Design review of a nanobody against a Bacillales glutaredoxin family protein

The starting design is a 122-residue nanobody (VHH) that lays its CDR3 along loops of the target, a glutaredoxin family protein from Bacillales, and rests its framework against a neighboring helix. All structures and outcomes here are computed predictions, untested by experiment.

Target sequence: MENKKITVYFSDYCGHCANLKAWLTKKGVPFKAINTENPEVTKELKKRGVTAVPFTIIEDELTGEKDEIIGFNQKKFENICF

Starting design: QVQLVETGGGLVQPGGSLRLSCTASGFTFSIYYEYWVRQAPGKGLEWLSGISVRSGSTSYARSVKGRFTISRDNAKNTLYLQMNSLQPDDTAVYFCVKLADDGRGYVSSFYWGQGTQVTVSS

Co-folded model of the target and the binder:
Amino acid sequence: MENKKITVYFSDYCGHCANLKAWLTKKGVPFKAINTENPEVTKELKKRGVTAVPFTIIEDELTGEKDEIIGFNQKKFENICF
Amino acid sequence: QVQLVETGGGLVQPGGSLRLSCTASGFTFSIYYEYWVRQAPGKGLEWLSGISVRSGSTSYARSVKGRFTISRDNAKNTLYLQMNSLQPDDTAVYFCVKLADDGRGYVSSFYWGQGTQVTVSS
């Protein structure tokens, strides 16, 4: 858990995004939130093959290993972060 | 087969008006938010106006407030952008975008139309 950098791409109109952010907050997990209101953000995600939110990048700051999660999948988050 | 098709673009003189339409088909999911974005030649994407489907609340970028009006017709499943007092700086490709829950993976997906060209010139 320590040494993980978590970035969440979200929309204010996305209930799943709100649920993920609330769940991370309840778990005491810090994260950076990037709002897709700016269409350049959505365009950049599309270049990565990502057309949906929430989208999460988890970087292990010690190893540089990156994991990506599309959607609010609690089991996937638990497997990677916990 | 989700489809978004923009129509209503074209060539118009400065000061003129156009009404863009975006017709959606193949959506069996909840649509949360619909909006218009434009891209002028050599420029980035600019968000213009959005409408929350649930509440009907609308919002506008400062560059178009007072000139553009977003609306929808639920019976026709069609989003509109009424554009008045058009100027050369409004020349762009205009896209409609919808944010919808597709029932998979606890996600909301962005769906883009192909765009329609608006050219404002003498």
């Amino acid at each position: 858990m320590e040494n993980k950098k978590i970035t969440v791409y979200f929309s204010d109109y996305c209930g799943h995004c709100a649920n993920l952010k609330a769940w991370l907050t309840k778990k005491g997990v810090p994260f950076k939130a990037i709002n897709t209101e700016n269409p350049e953000v959505t365009k950049e995600l599309k270049k990565r093959g990502v057309t949906a939110v929430p989208f999460t990048i988890i970087e292990d700051e010690l190893t540089g290993e990156k994991d990506e999660i599309i959607g609010f999948n609690q089991k996937k988050f638990e497997n990677i972060c916990f | 087969q989700v489809q978004l098709v923009e129509t209503g673009g074209g060539l118009v003189q400065p000061g003129g008006s156009l009404r863009l339409s975006c017709t959606a088909s193949g959506f069996t999911f909840s649509i949360y938010y619909e909006y218009w974005v434009r891209q002028a030649p050599g420029k980035g994407l600019e968000w213009l106006s959005g409408i929350s489907v649930r509440s009907g609340s609308t919002s506008y970028a400062r560059s178009v407030k007072g000139r553009f009006t977003i609306s929808r017709d639920n019976a026709k499943n069609t989003l509109y952008l009424q554009m008045n007092s058009l100027q050369p700086d409004d020349t762009a490709v205009y896209f409609c975008v919808k944010l919808a829950d597709d029932g998979r993976g606890y996600v909301s997906s962005f769906y883009w139309g192909q765009g329609t060209q608006v050219t404002v010139s003498s």

Numbering is sequential along each chain, with no antibody scheme, and residues belong to the binder unless assigned to the target.

In CDR3, Tyr106, Ser108 and Phe110 make backbone hydrogen bonds with target Phe72, Val53 and Thr51 respectively, while Asp101 hydrogen-bonds to target His16. Tyr33 of CDR1, Ser52 of CDR2 and Leu99 of CDR3 gather around target Tyr13. Framework residues Val37, Leu45, Trp47 and Trp112 cover the target helix bearing Pro39, Thr42 and Lys43. Each round alters the template, meaning the best design so far.

Round 1 changes Asp101 to Thr, and the variant is predicted to associate far less readily than the template. It has no reliable placement on the target. Threonine is uncharged and branched, so it may be unable to replace the carboxylate's hydrogen bond to target His16.

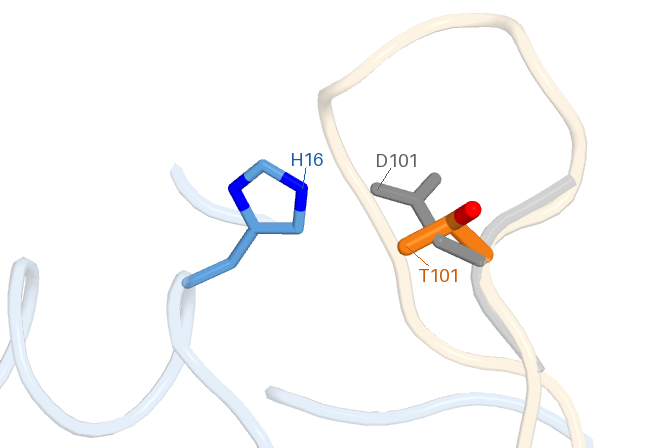
Asp101 to Thr beside target His16, with the old side chain gray, the new one orange and target residues blue. In every panel, a dashed line is a polar contact in that particular model; the text goes by what most predictions agree on, which may be fewer bonds.

Following Ser108 to Met and Phe110 to Asp in round 2, the target is expected to be bound far worse. Ser108 ordinarily lies against target Cys14, and Phe110 among target Thr36, Thr42 and Val53, but the variant yields no dependable complex. Bulk at the first site or charge at the second could be responsible.

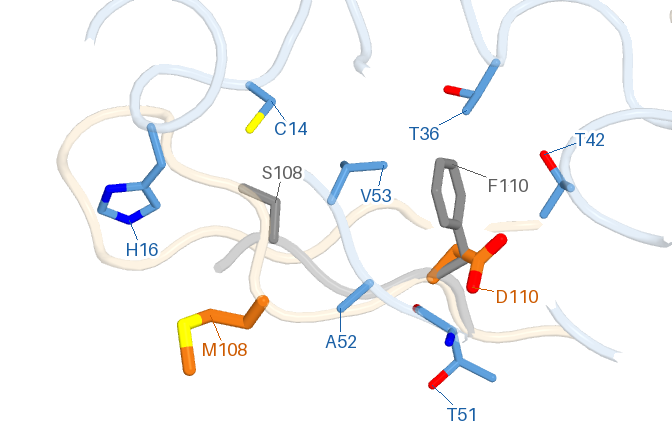
Ser108 to Met and Phe110 to Asp, laid onto the earlier pose near target Cys14, Thr42 and Val53.

Round 3 changes Tyr32 to Trp and Tyr33 to Lys in CDR1, giving what is predicted to be a much worse binder. In the template, Tyr33 leans on target Tyr13 and Tyr32 only grazes it. The variant cannot be placed with confidence, perhaps because lysine replaces an aromatic contact poorly, though the larger tryptophan may contribute.

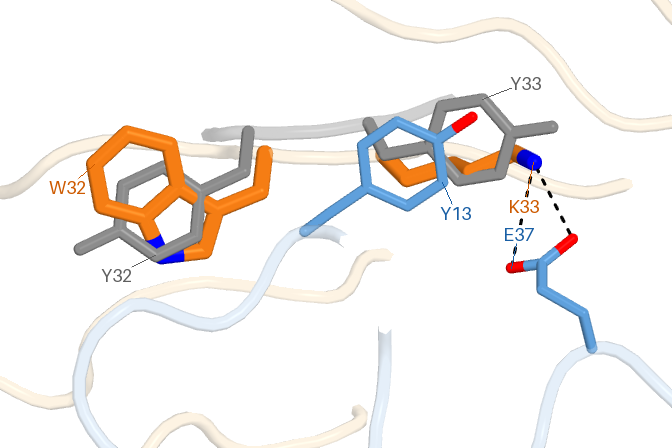
Tyr32 to Trp and Tyr33 to Lys, with target Tyr13 and Glu37.

In round 4, Asp101 to Pro with Tyr106 to Phe makes for a worse predicted binder. Proline gives up the hydrogen bond to target His16 and finds no lasting contact. Phe106 keeps the backbone bond to target Phe72 but no longer rests against that residue. Either loss could matter.

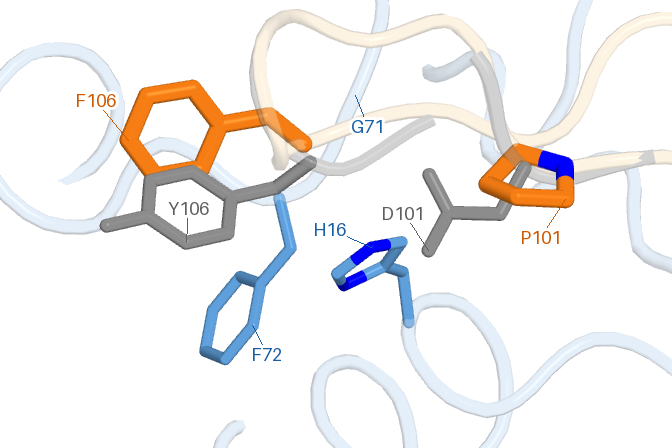
Asp101 to Pro and Tyr106 to Phe, with target His16, Gly71 and Phe72.

In round 5, Ser109 to Tyr likely wins against the template on computed binding. This CDR3 serine only brushes target Thr51 and Ala52, whereas tyrosine settles against Ala52, plausibly covering nonpolar surface that serine leaves open. Nearby, Val107 trades target Ile70 for Gly71, and Ser108 loses touch with target Cys14. Tyr109 is carried forward.

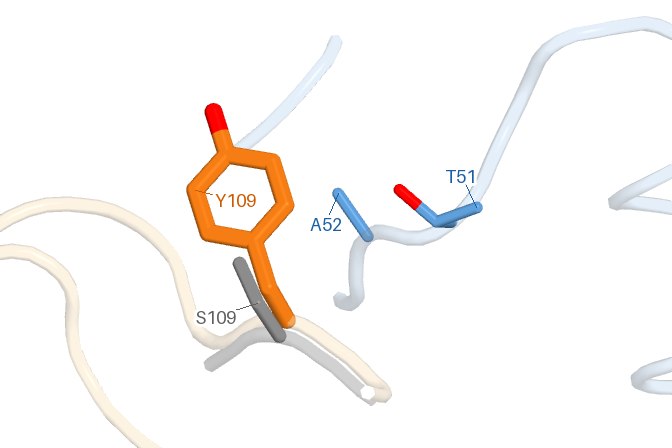
Ser109 to Tyr, with target Thr51 and Ala52.

Round 6 changes Asp101 to Gln, and this variant is predicted to associate far less readily than the new template. No credible pose emerges. Glutamine can form hydrogen bonds, so the link to target His16 may depend on aspartate's charge or shorter reach.

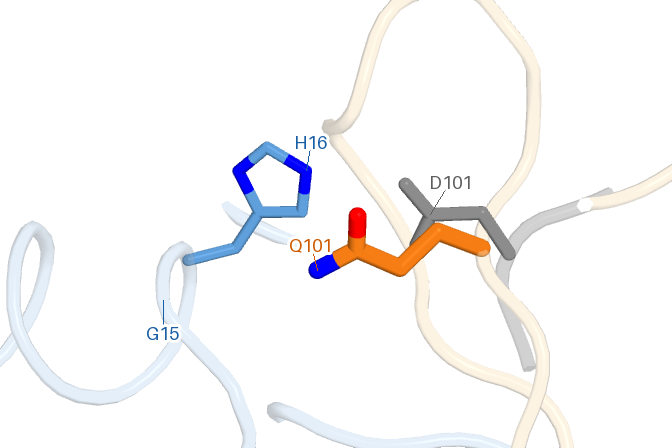
Asp101 to Gln, with target Gly15 and His16.

Following Ser108 to Thr in round 7, the target is expected to be bound far worse. The substitution adds only a methyl group, yet the complex becomes uncertain. Since the backbone here pairs with target Val53, there may be little room for a branch so near the main chain.

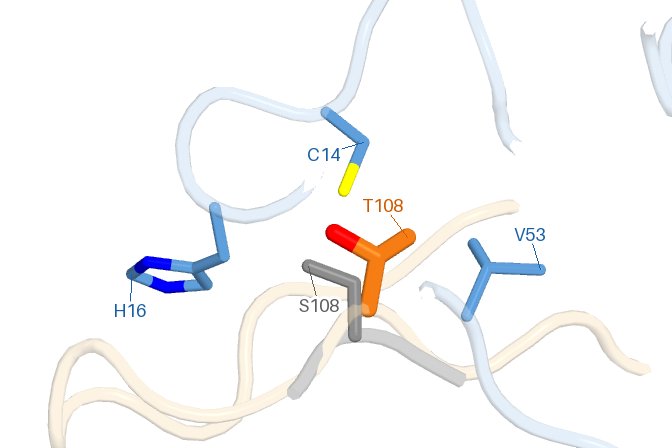
Ser108 to Thr, with target Cys14, His16 and Val53.

Round 8 pairs Leu99 to Met with Phe110 to Asp, and the prediction is a much worse binder. The original residues meet target Tyr13 and the patch around target Val53 respectively, while the variant has no settled position. Burying a carboxylate where a phenyl ring belongs is probably costly, though the substitutions are not separated.

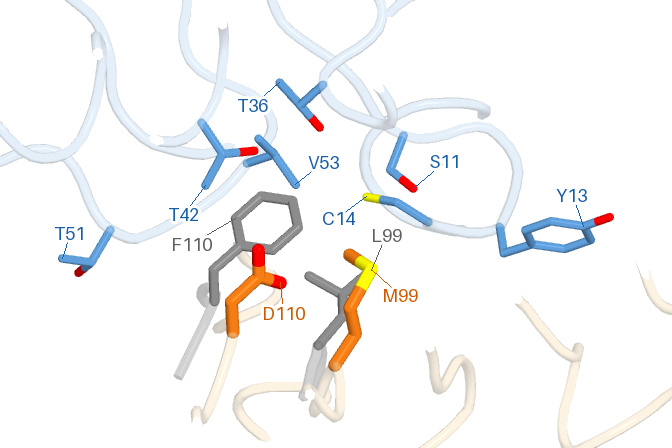
Leu99 to Met and Phe110 to Asp, with target Tyr13, Thr36, Thr42 and Val53.

In round 9, Phe110 to Trp makes for a far worse predicted binder. Tryptophan retains the phenylalanine's contacts and backbone bond, and also presses against target Leu45, Thr51 and Ala52. The contacts alone do not explain the loss, but the larger ring may crowd the site.

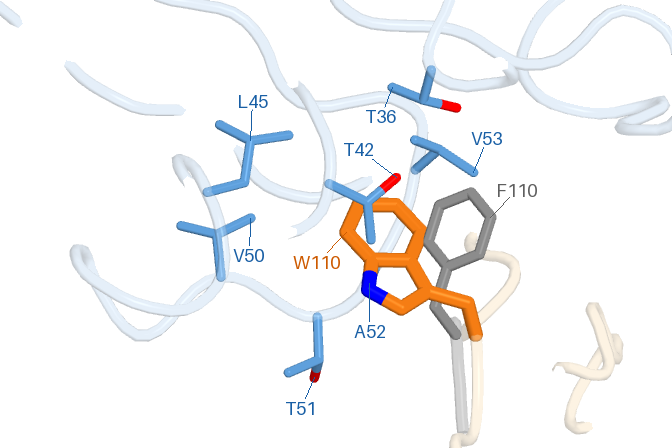
Phe110 to Trp among target Thr36, Thr42, Leu45, Thr51, Ala52 and Val53.

In round 10, Ser52 to Thr with Tyr106 to Phe likely beats the template on computed binding. Thr52 stays against target Tyr13, where its extra methyl may suit the ring. Residue 106 exchanges target Gly71 for His16 while keeping its hold on target Phe72, and Ser108 regains target Cys14. Neither substitution can be credited alone, and both enter the template.

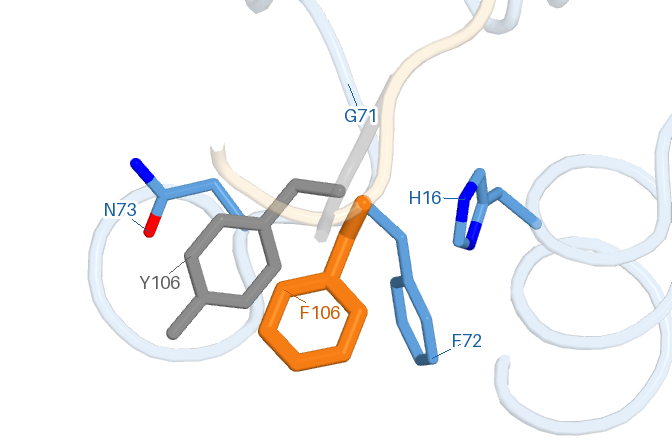
Tyr106 to Phe, with target His16, Gly71, Phe72 and Asn73.

Round 11 changes Ser108 to Thr and Tyr109 to Phe, and the variant is predicted to associate far less readily. Both positions keep their contacts, but Leu99 leaves target Tyr13 and Val107 returns from target Gly71 to Ile70. Threonine is the likelier cause, given round 7, and the value of the tyrosine hydroxyl remains unknown.

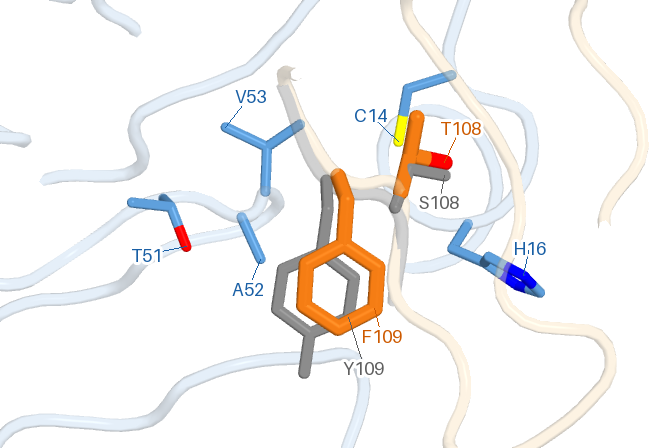
Ser108 to Thr and Tyr109 to Phe, with target Cys14, Ala52 and Val53.

Following Ser108 to Ile in round 12, the target is expected to be bound far worse. Isoleucine preserves the contact with target Cys14 and the backbone bond to target Val53. It also reaches target His16, which loses its hydrogen bond with Asp101, suggesting that bulk here disrupts a neighboring polar interaction.

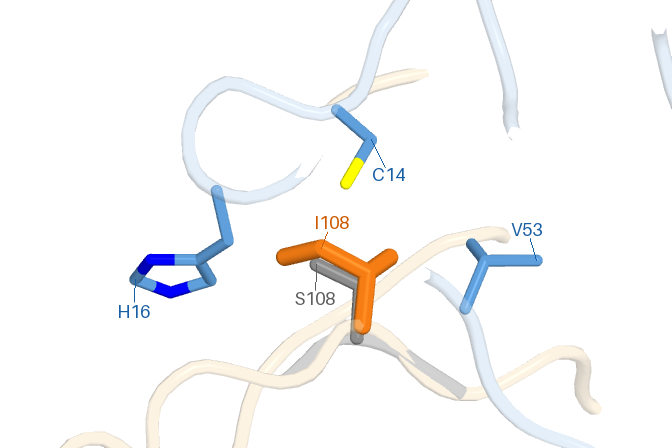
Ser108 to Ile, with target Cys14, His16 and Val53.

Round 13 changes Tyr32 to Val and Phe106 back to Tyr, and the prediction is a better binder. Tyr32 skims target Tyr13 and His16, and valine skims only Tyr13. Tyr106 keeps the contacts of phenylalanine, while framework Leu45 gains packing against target Glu40. These modest changes do not clearly explain the gain or show which substitution supplies it. Both are carried forward.

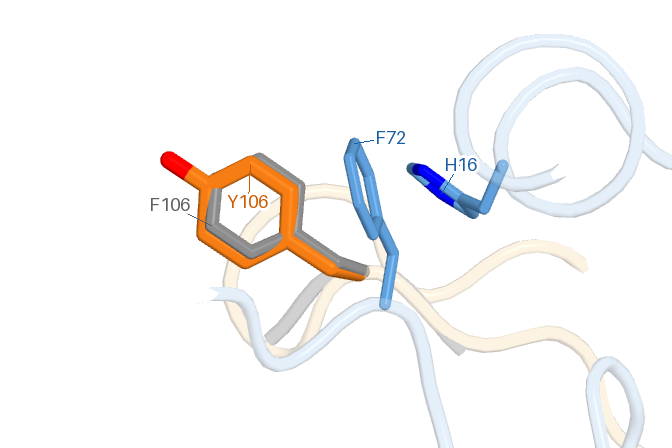
Phe106 to Tyr, with target His16 and Phe72.

In round 14, Val32 to Leu with Phe110 to Met makes for a far worse predicted binder. Residue 32 remains at the fringe of target Tyr13. Met110 keeps the backbone bond and lies against target Thr42 and Thr51, but loses target Thr36 and Val53. A flexible chain probably fills this site less well than a flat ring, although Leu32 may share the cost.

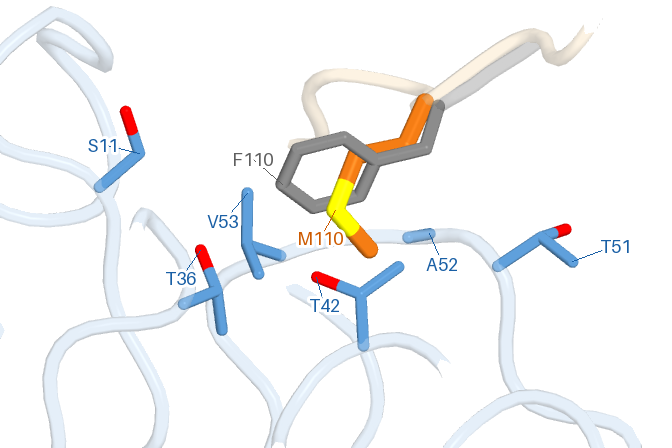
Phe110 to Met, with target Thr36, Thr42, Thr51 and Val53.

In round 15, Leu99 to Met with Phe110 to Gly likely loses heavily on computed binding. Met99 comes away from target Tyr13, and glycine retains only a faint contact with target Thr51. The binder shifts, with Gly105 taking over from Tyr106 the backbone bond to target Phe72. The missing ring may normally help keep CDR3 in register.

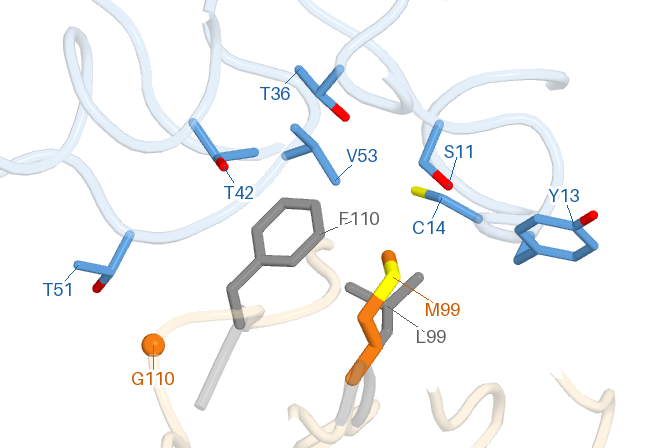
Leu99 to Met and Phe110 to Gly, with target Tyr13, Thr42, Thr51 and Val53.

Round 16 changes Phe110 to Ala, and the variant is predicted to associate far less readily than the template. No trustworthy pose remains. This substitution isolates removal of the ring, supporting the inference that its fit among target Thr36, Thr42 and Val53 anchors the loop.

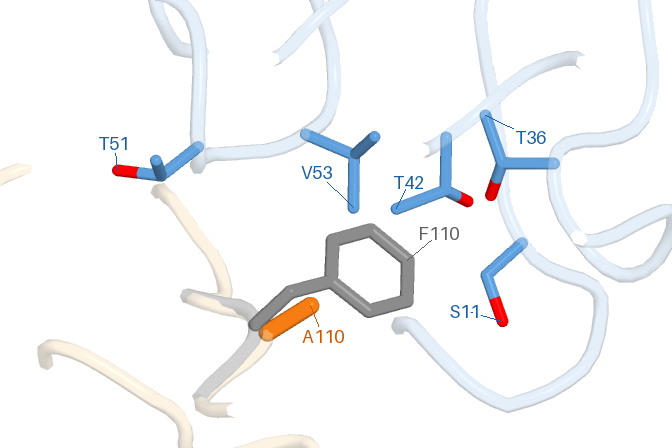
Phe110 to Ala, with target Thr36, Thr42 and Val53.

Following Tyr35 to Val and Tyr106 to Arg in round 17, the target is expected to be bound far worse. Residue 35 in CDR1 loses a glancing contact with target Thr42, and Arg106 leaves target His16 and Phe72 for Ala52. The loop slips, so that Gly105 pairs with target Phe72 and Val107 with target Val53. A flexible, charged side chain may suit those aromatic neighbors poorly, though Val35 could also contribute.

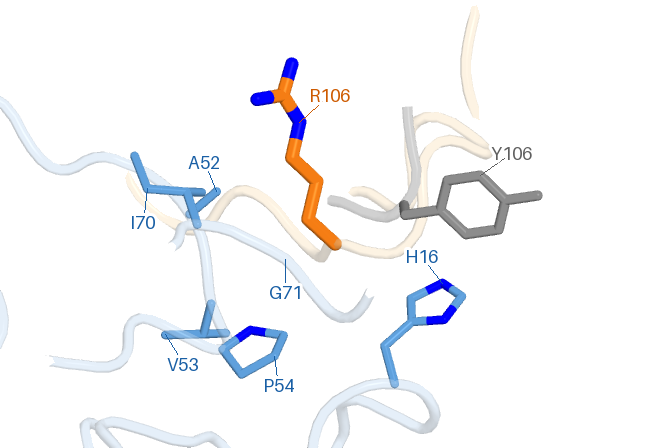
Tyr106 to Arg near target His16, Ala52 and Ile70, with the old binder laid onto the new pose.

Round 18 changes Leu99 to Asp and Phe110 to Asn, giving what is modelled as a much worse binder. Asp99 loses target Tyr13, and Asn110 merely brushes target Lys46 and Thr51, without the backbone bond. The binder moves, and Tyr106 no longer rests on target Phe72. Small polar groups seem poor replacements for these hydrophobic contacts.

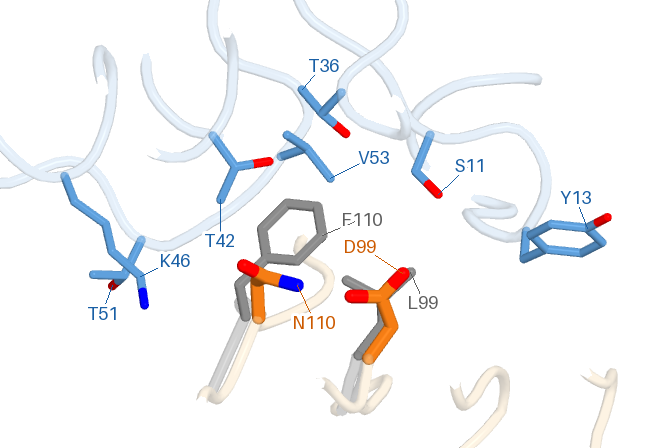
Leu99 to Asp and Phe110 to Asn, with target Tyr13, Lys46, Thr51 and Val53.

In round 19, Tyr33 to Asn likely loses to the template on computed binding. Asparagine still meets target Tyr13, so no lost partner explains the result. A small amide may simply offer that ring less surface than another aromatic does.

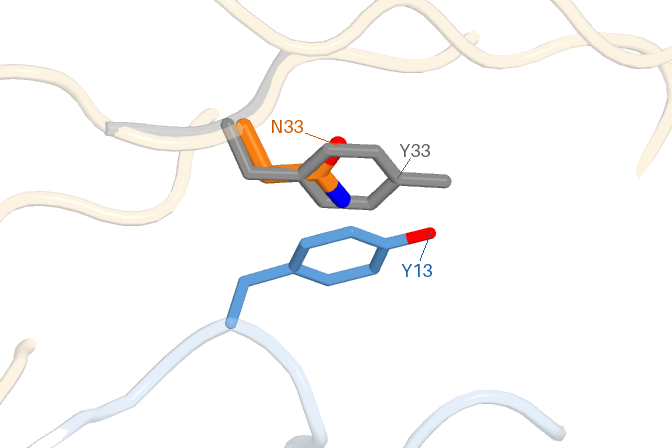
Tyr33 to Asn beside target Tyr13.

The best design is the template from round 13, which differs from the start by Tyr32 to Val, Ser52 to Thr and Ser109 to Tyr. It is predicted to bind far better than the start, and its confidently modelled interface also includes a hydrogen bond between the Asp102 backbone and target His16.

Final design: QVQLVETGGGLVQPGGSLRLSCTASGFTFSIVYEYWVRQAPGKGLEWLSGITVRSGSTSYARSVKGRFTISRDNAKNTLYLQMNSLQPDDTAVYFCVKLADDGRGYVSYFYWGQGTQVTVSS

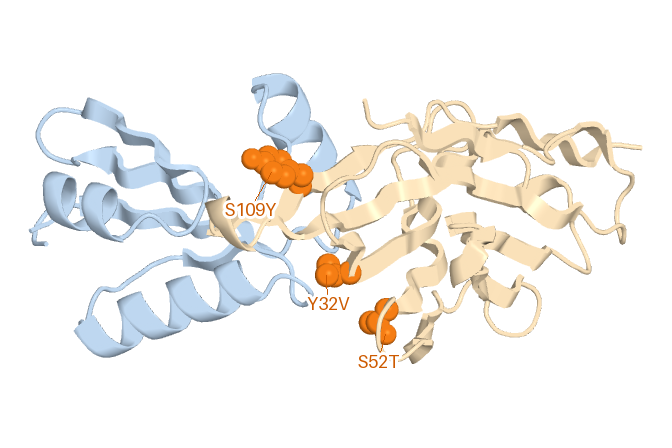
The whole final complex, with the target pale blue, the binder pale orange and side chains that differ from the start as orange spheres.

For this target, the predictions favor a CDR3 whose backbone pairs with target Thr51, Val53 and Phe72, supported by closely fitted side chains. They favor phenylalanine at binder position 110, a small serine at 108 and aspartate at 101 facing target His16. Position 106 appears to accept tyrosine or phenylalanine, and 109 does better with tyrosine than serine over target Ala52. Around target Tyr13, the preferred combination is an aromatic Tyr33 and hydrophobic Leu99 with Thr52 and Val32, although the last three are only ever changed alongside other positions. The framework residues covering the target helix remain in contact and are never varied.

The predictions argue against replacing Asp101, adding bulk or branching at 108, and making 110 larger or smaller. Variants with polar residues at 33 or 110, aspartate at 99 or arginine at 106 also fare poorly, mostly in paired substitutions. Extra contact is not enough in itself, since Trp110 and Ile108 each touch more of the target and are both predicted to bind far worse.